# A minibinder against a secretin-like domain

A methionine marks this site, lying on a target strand where the binder's first helix and third strand both reach it. The target is a type II/III secretion system secretin-like domain-containing protein from unclassified Acidobacteriota, and the binder is an 83-residue minibinder.

Target sequence, possibly one domain of the protein: MTKHLQTLALVSAFALASTAIVRAQEKDKDKPAAATPKAAPVVVTPLKAQVVIARYQGEKKISSMPYTLTMNAAPPNNHANLRMGAKIPVMRITAGPAQVVDGKTIPQVGPIQYQDVGTNIDCFTTALDDGRFLLNITIDDSSVYPDEQAPGGAKGNPSFRSFRASNSMVLKNGETGQFTTATDKVSGEIVKVDVTLTVMK

Starting binder: SPVDAAREQILLYLDRATGDEPAADQRAGRRRLREAEPDPDGLEIVYDPAGRLRLARVRFRILFAGVPVELDYELEHRNAGNN

All structures and binding outcomes here are computed predictions, and none comes from an assay.

At the start, binder strand 3 pairs backbone to backbone with the target between Asn78 and Lys87, a stretch that includes that methionine, Met84. Binder helix 1 rests against target Met65 and Pro66.

## Helix 1 and the loop after strand 3

Trial 1 makes Q9Y in helix 1, where binder Gln9 hydrogen-bonds to the backbone of target Pro66 and touches Met84. Carrying Q9Y, the binder is predicted to bind about as well as the start. The pose shifts, and Tyr9 lies against target Tyr67, Leu82 and Met84, so added nonpolar contact may offset the lost hydrogen bond. Gln9 stays.

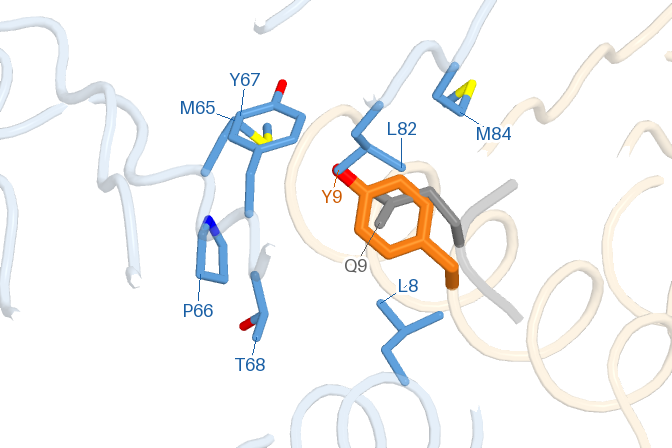
Q9Y, with the old side chain gray, the new one orange, and target residues including Pro66, Tyr67, Leu82 and Met84 blue. The close-ups each come from a single predicted structure, whose polar contacts are dashed; a bond that most other predictions lack is treated as absent in the text.

Trial 2 makes G81P in the loop after strand 3, where binder Gly81 grazes target Phe124. Predicted binding after G81P is far stronger. Pro81 has no lasting target contact, but the pose shifts: binder Ile10 meets target Met84, and the backbone of binder Leu53 hydrogen-bonds to target Asn77. Proline may act indirectly by stiffening the loop. This becomes the best design so far.

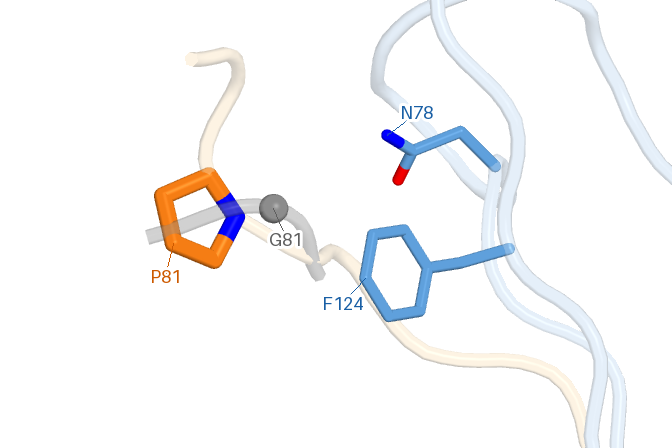
G81P with target Asn78 and Phe124.

## Along strand 3

Trial 3 makes L75K, replacing a binder leucine that rests on target Leu82. The mutation is predicted to destabilize the complex greatly and is dropped. No reliable pose emerges, so the new contacts are unknown. Burying a charge against a nonpolar side chain is a plausible cost.

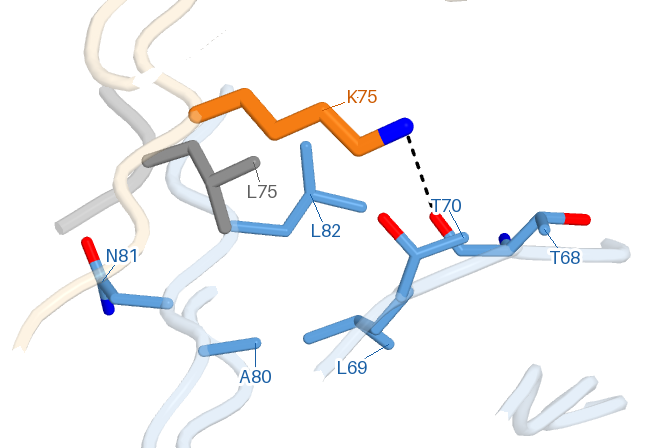
L75K with target Leu69, Ala80, Leu82 and their neighbors.

Trial 4 makes H77N. Binder His77 hydrogen-bonds to the backbone of target Thr70 and touches target Asn77 and Ala80. With H77N, the binder's modelled hold loosens, so histidine stays. The smaller asparagine keeps the hydrogen bond but misses target Ala80, suggesting that filling this space matters, though contacts also change elsewhere.

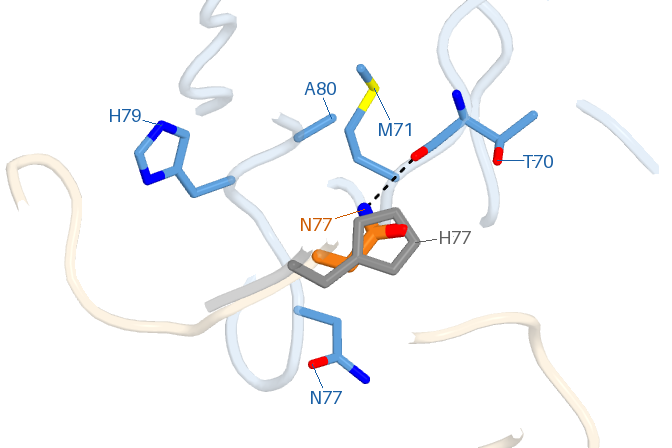
H77N with target Thr70, Met71, Asn77 and Ala80.

Trial 5 combines E74D and R78I. Binder Glu74 forms a salt bridge with target Arg83, binder Arg78 hydrogen-bonds to and leans on target His79, and both join the backbone pairing. Carrying both mutations, the binder is severely impaired in predicted binding, and neither is kept. It cannot be placed with confidence, and the two effects cannot be separated.

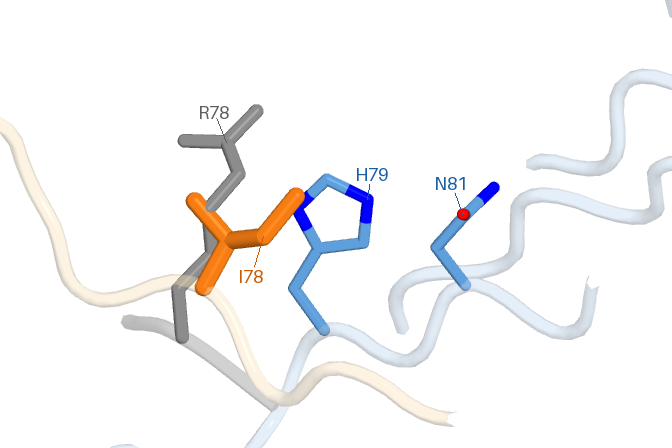
R78I, with the variant laid onto the earlier design's pose, beside target His79 and Asn81.

Trial 6 makes E74L alone, replacing the same partner of target Arg83. Computed binding after E74L is weaker, so glutamate stays. Leu74 keeps the backbone pairing and touches Arg83, but cannot balance its charge. The missing salt bridge is a likely cause, although some helix and loop contacts also disappear.

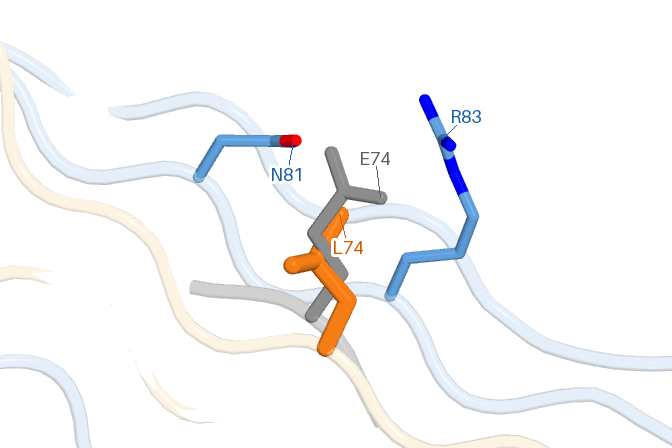
E74L with target Asn81 and Arg83.

## Helix 1 and the flanks of the strand pairing

Trial 7 makes R16Q in helix 1. Binder Arg16 hydrogen-bonds to the backbone of target Ser64 and lies across Met65 and Pro66. The predicted outcome is a less stable complex, and the mutation is dropped. Of those partners, Gln16 retains only Pro66, so arginine's length or charge may matter.

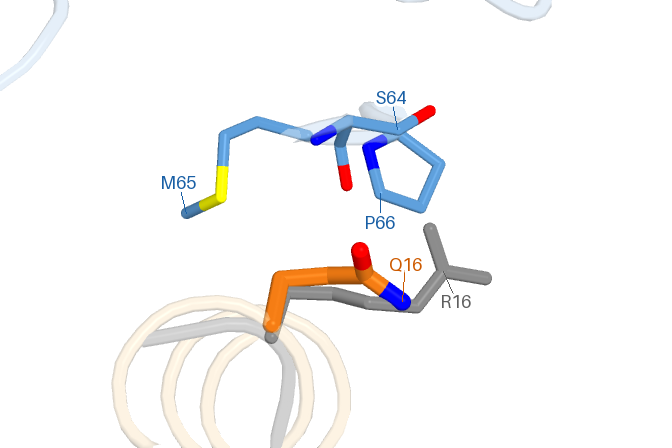
R16Q, with the old binder laid onto the new pose, beside target Ser64, Met65 and Pro66.

Trial 8 makes E70W in strand 3, where binder Glu70 pairs with the backbone of target Lys87 and rests against that residue. With E70W, the predicted hold on the target tightens. Trp70 keeps both contacts and also reaches target Tyr114. Its broad ring probably suits the surface formed by the tyrosine and the lysine's hydrocarbon stem. E70W joins G81P in the best design so far.

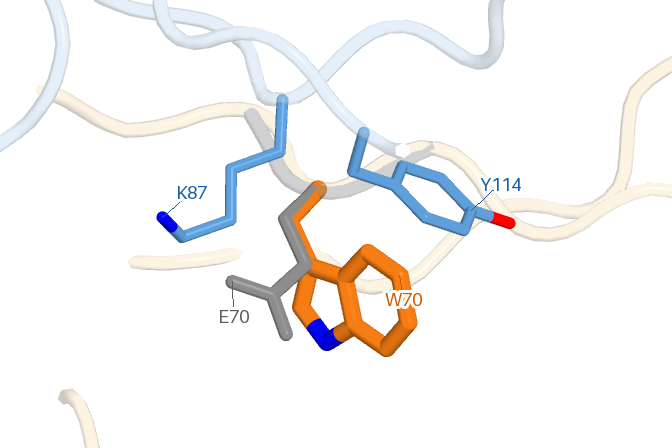
E70W, with the old binder laid onto the new pose, beside target Lys87 and Tyr114.

Trial 9 makes R16F, with binder Arg16 now touching target Met65 and Pro66. Carrying R16F, the binder is expected to bind less well, so arginine stays. Phe16 touches both residues and target Ser64 too, so the contacts do not explain the loss. Like glutamine, it does remove a positive charge.

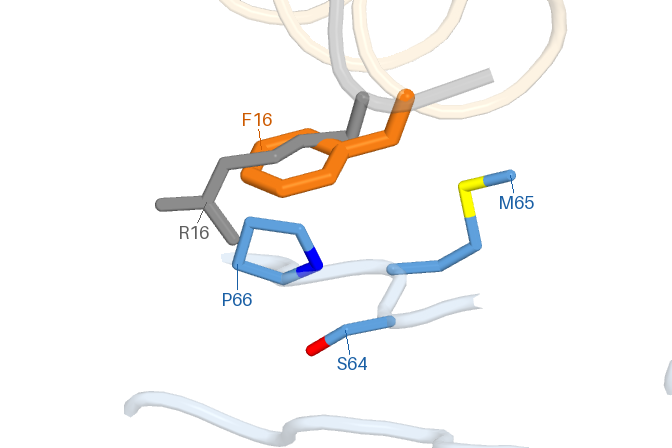
R16F with target Ser64, Met65 and Pro66.

Trial 10 combines R78E and A80I. Binder Arg78 hydrogen-bonds to target His79, and binder Ala80 sits against target Phe124. Predicted binding after the pair is weaker, and both are dropped. The backbone bonds survive, but Glu78 loses the side-chain bond, and Ile80 touches target His79 instead of Phe124. An acid near target Asp122 or extra bulk in the loop could be responsible.

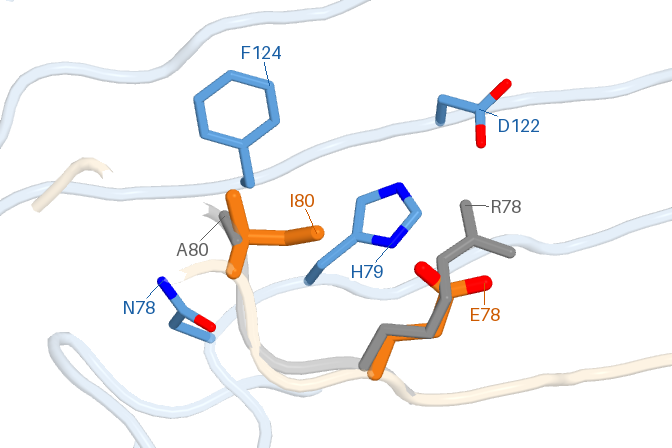
R78E and A80I with target Asn78, His79, Asp122 and Phe124.

## Strand 2

Trial 11 makes R57Y at a binder position with no stable target contact. The mutation leaves the modelled stability of the complex about unchanged and is not kept. Tyr57 also makes no persistent contact, which probably explains the indifference, despite added contacts along strand 3.

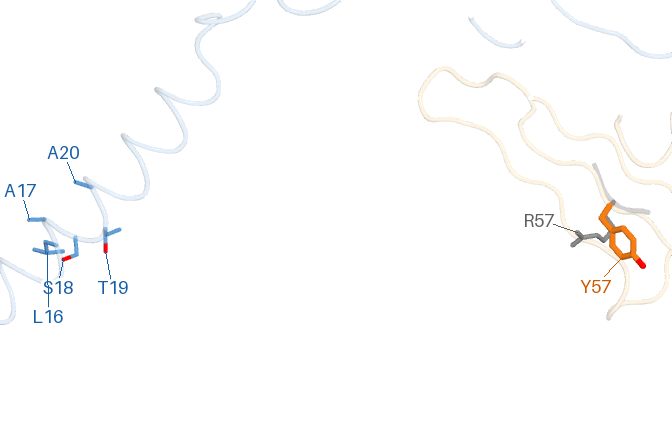
R57Y with target Leu16 through Ala20.

## Across the helix, strand 3 and the loops

Trial 12 combines I10S and H77L. Binder Ile10 only brushes target Met84, while binder His77 bonds to the backbone of target Thr70 and touches target Asn77 and Ala80. With both mutations, the computed hold tightens greatly. Leu77 gives up the hydrogen bond but adds target Met71, and Ser10 settles against Met84. The pose shifts, bringing binder Leu12 onto target Met65 and binder Tyr13 onto target Gly85 and Ala86. A better nonpolar fit at 77, a closer helix, or both may account for the gain. The pair enters the best design so far.

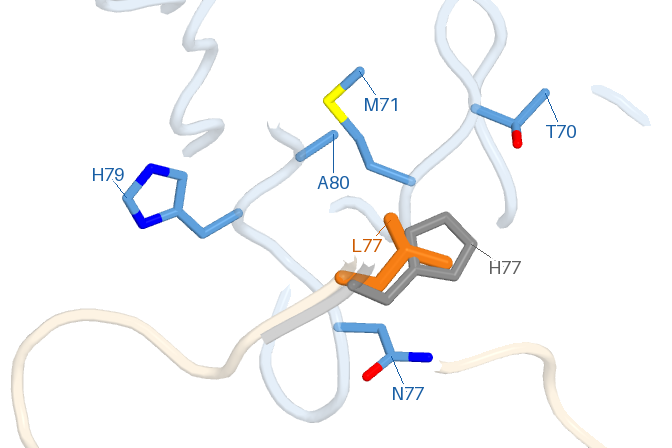
H77L with target Thr70, Met71, Asn77 and Ala80.

Trial 13 combines D20Y and E76D. Binder Asp20, in a loop, has no regular partner on the target, and binder Glu76 pairs with the backbone of target Asn81. Carrying these, the binder is predicted to bind far less well, and both are dropped. Tyr20 reaches target Val144 and Pro146, and Asp76 stays paired, but binder Arg78 loses its backbone bonds to target Asn78 and His79. This fraying, from either mutation, may outweigh the new contact.

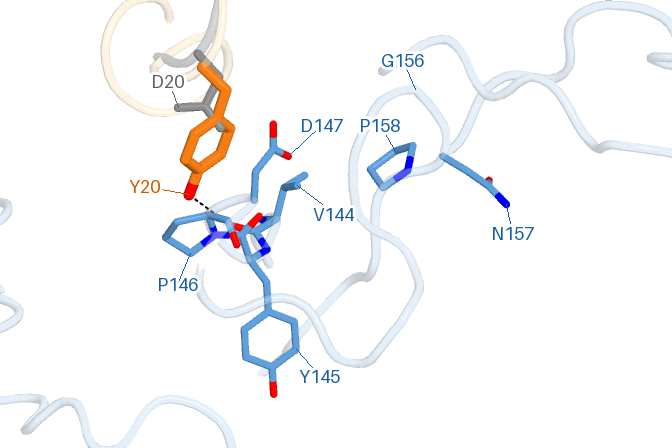
D20Y with target Val144, Tyr145, Pro146 and nearby residues.

Trial 14 makes R78T. Besides pairing with target Asn78 and His79, binder Arg78 now forms a salt bridge with target Asp122. Expected binding after R78T is about the same, and arginine stays. Thr78 loses the salt bridge but keeps the pairing and a hydrogen bond to His79, suggesting that those matter more than a positive charge.

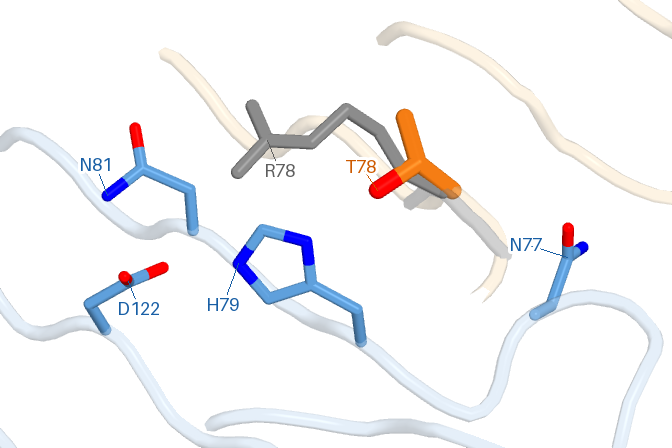
R78T with target Asn77, His79, Asn81 and Asp122.

Trial 15 combines E76D and A80I. Binder Glu76 pairs with target Asn81, while binder Ala80 bonds through its backbone to target Asn78 and touches His79 and Phe124. The pair is predicted to destabilize the complex and is dropped. Asp76 stays paired, but Ile80 loses steady contact with the target. Isoleucine may be too bulky here, though neither mutation is tested alone.

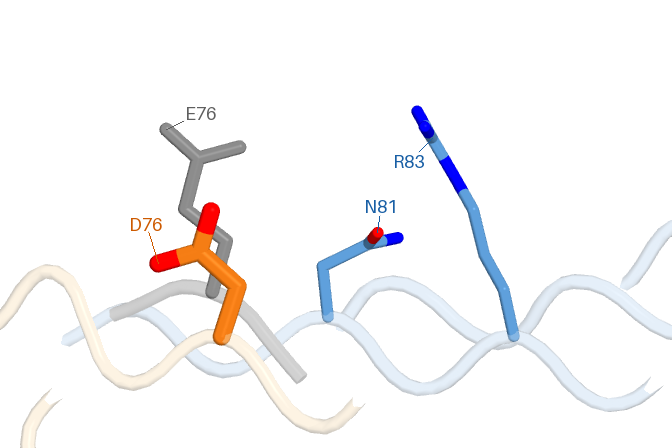
E76D with target Asn81 and Arg83.

Trial 16 combines E74D and L77F. Binder Glu74 makes its salt bridge with target Arg83, and binder Leu77 touches target Met71, Asn77 and Ala80. With the pair, the predicted hold loosens sharply, and neither is kept. Asp74 retains only backbone pairing, and Phe77 loses Met71. The acid may be too short and the ring poorly shaped, but their shares are unknown.

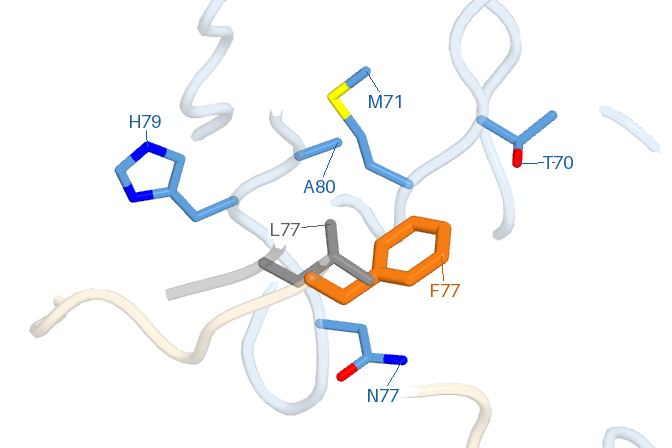
L77F with target Met71, Asn77 and Ala80.

Trial 17 makes W70E, replacing the binder tryptophan that lies on target Lys87 and Tyr114. Modelled binding after W70E is far weaker, so tryptophan stays. Glu70 keeps only the backbone pairing, and binder Gln9 and Tyr13 lose contacts too. This agrees with trial 8 and suggests that the ring helps seat the whole binder.

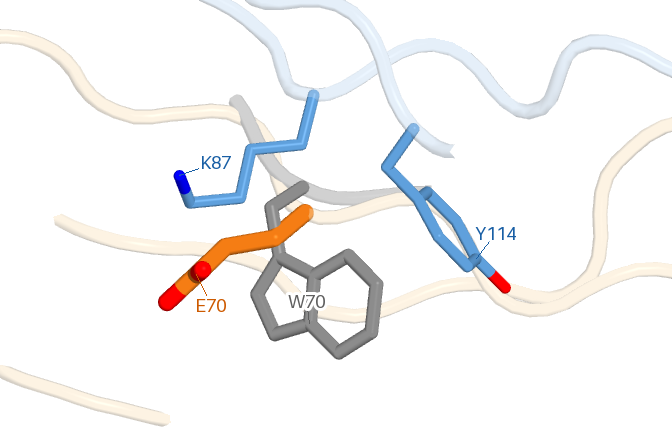
W70E with target Lys87 and Tyr114.

Trial 18 makes Q9N. Binder Gln9 now hydrogen-bonds to the backbone of target Pro66 and Thr68 and touches Tyr67 and Met84. Carrying Q9N, the binder is greatly impaired in predicted binding, so glutamine stays. One methylene shorter, Asn9 merely skims Pro66 and Met84. Since the larger tyrosine is tolerated in the starting design, reach seems to be what counts.

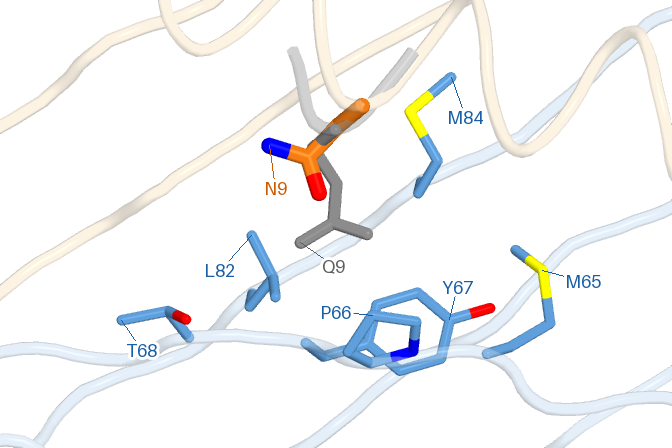
Q9N with target Pro66, Tyr67, Thr68 and Met84.

## The whole interface

The best design overall comes from trial 12 and carries I10S, E70W, H77L and G81P. It is predicted to bind far better than the start, with a confidently modelled interface.

Final binder: SPVDAAREQSLLYLDRATGDEPAADQRAGRRRLREAEPDPDGLEIVYDPAGRLRLARVRFRILFAGVPVWLDYELELRNAPNN

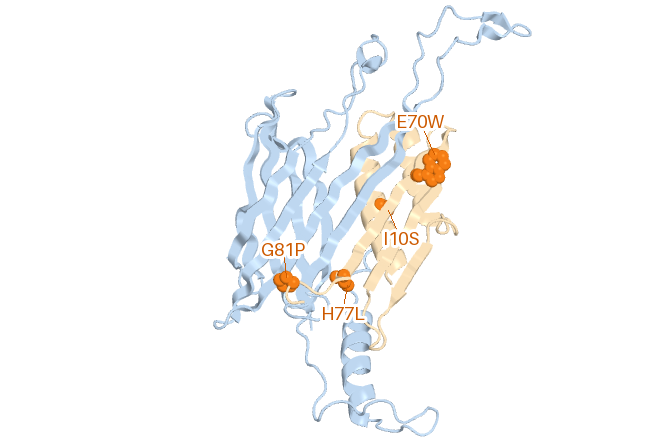
The final complex, with the target pale blue, the binder pale orange, and side chains that differ from the start as orange spheres.

The predictions favor a binder strand that stays paired from target Asn78 to Lys87. Along it, they prefer tryptophan at binder position 70 against target Lys87 and Tyr114, glutamate at 74 for target Arg83, and leucine at 75 on target Leu82. Leucine at 77, beside target Met71, is favored together with serine at 10. Position 78 accepts arginine or threonine, both of which hydrogen-bond to target His79.

On the binder helix, the models favor a side chain at 9 long enough to reach target Tyr67 and Met84. They also prefer arginine at 16, which forms a salt bridge with target Asp141 in the final complex. Binder Tyr13 makes broad contact but is never varied. In the loop after strand 3, proline is preferred to glycine at 81.

The predictions argue against lysine at binder position 75, asparagine at 9 or 77, and giving up the ring at 70, the salt bridge at 74 or the arginine at 16. Aspartate at 74 or 76 and isoleucine at 80 also look unfavorable, though they are seen only alongside other mutations.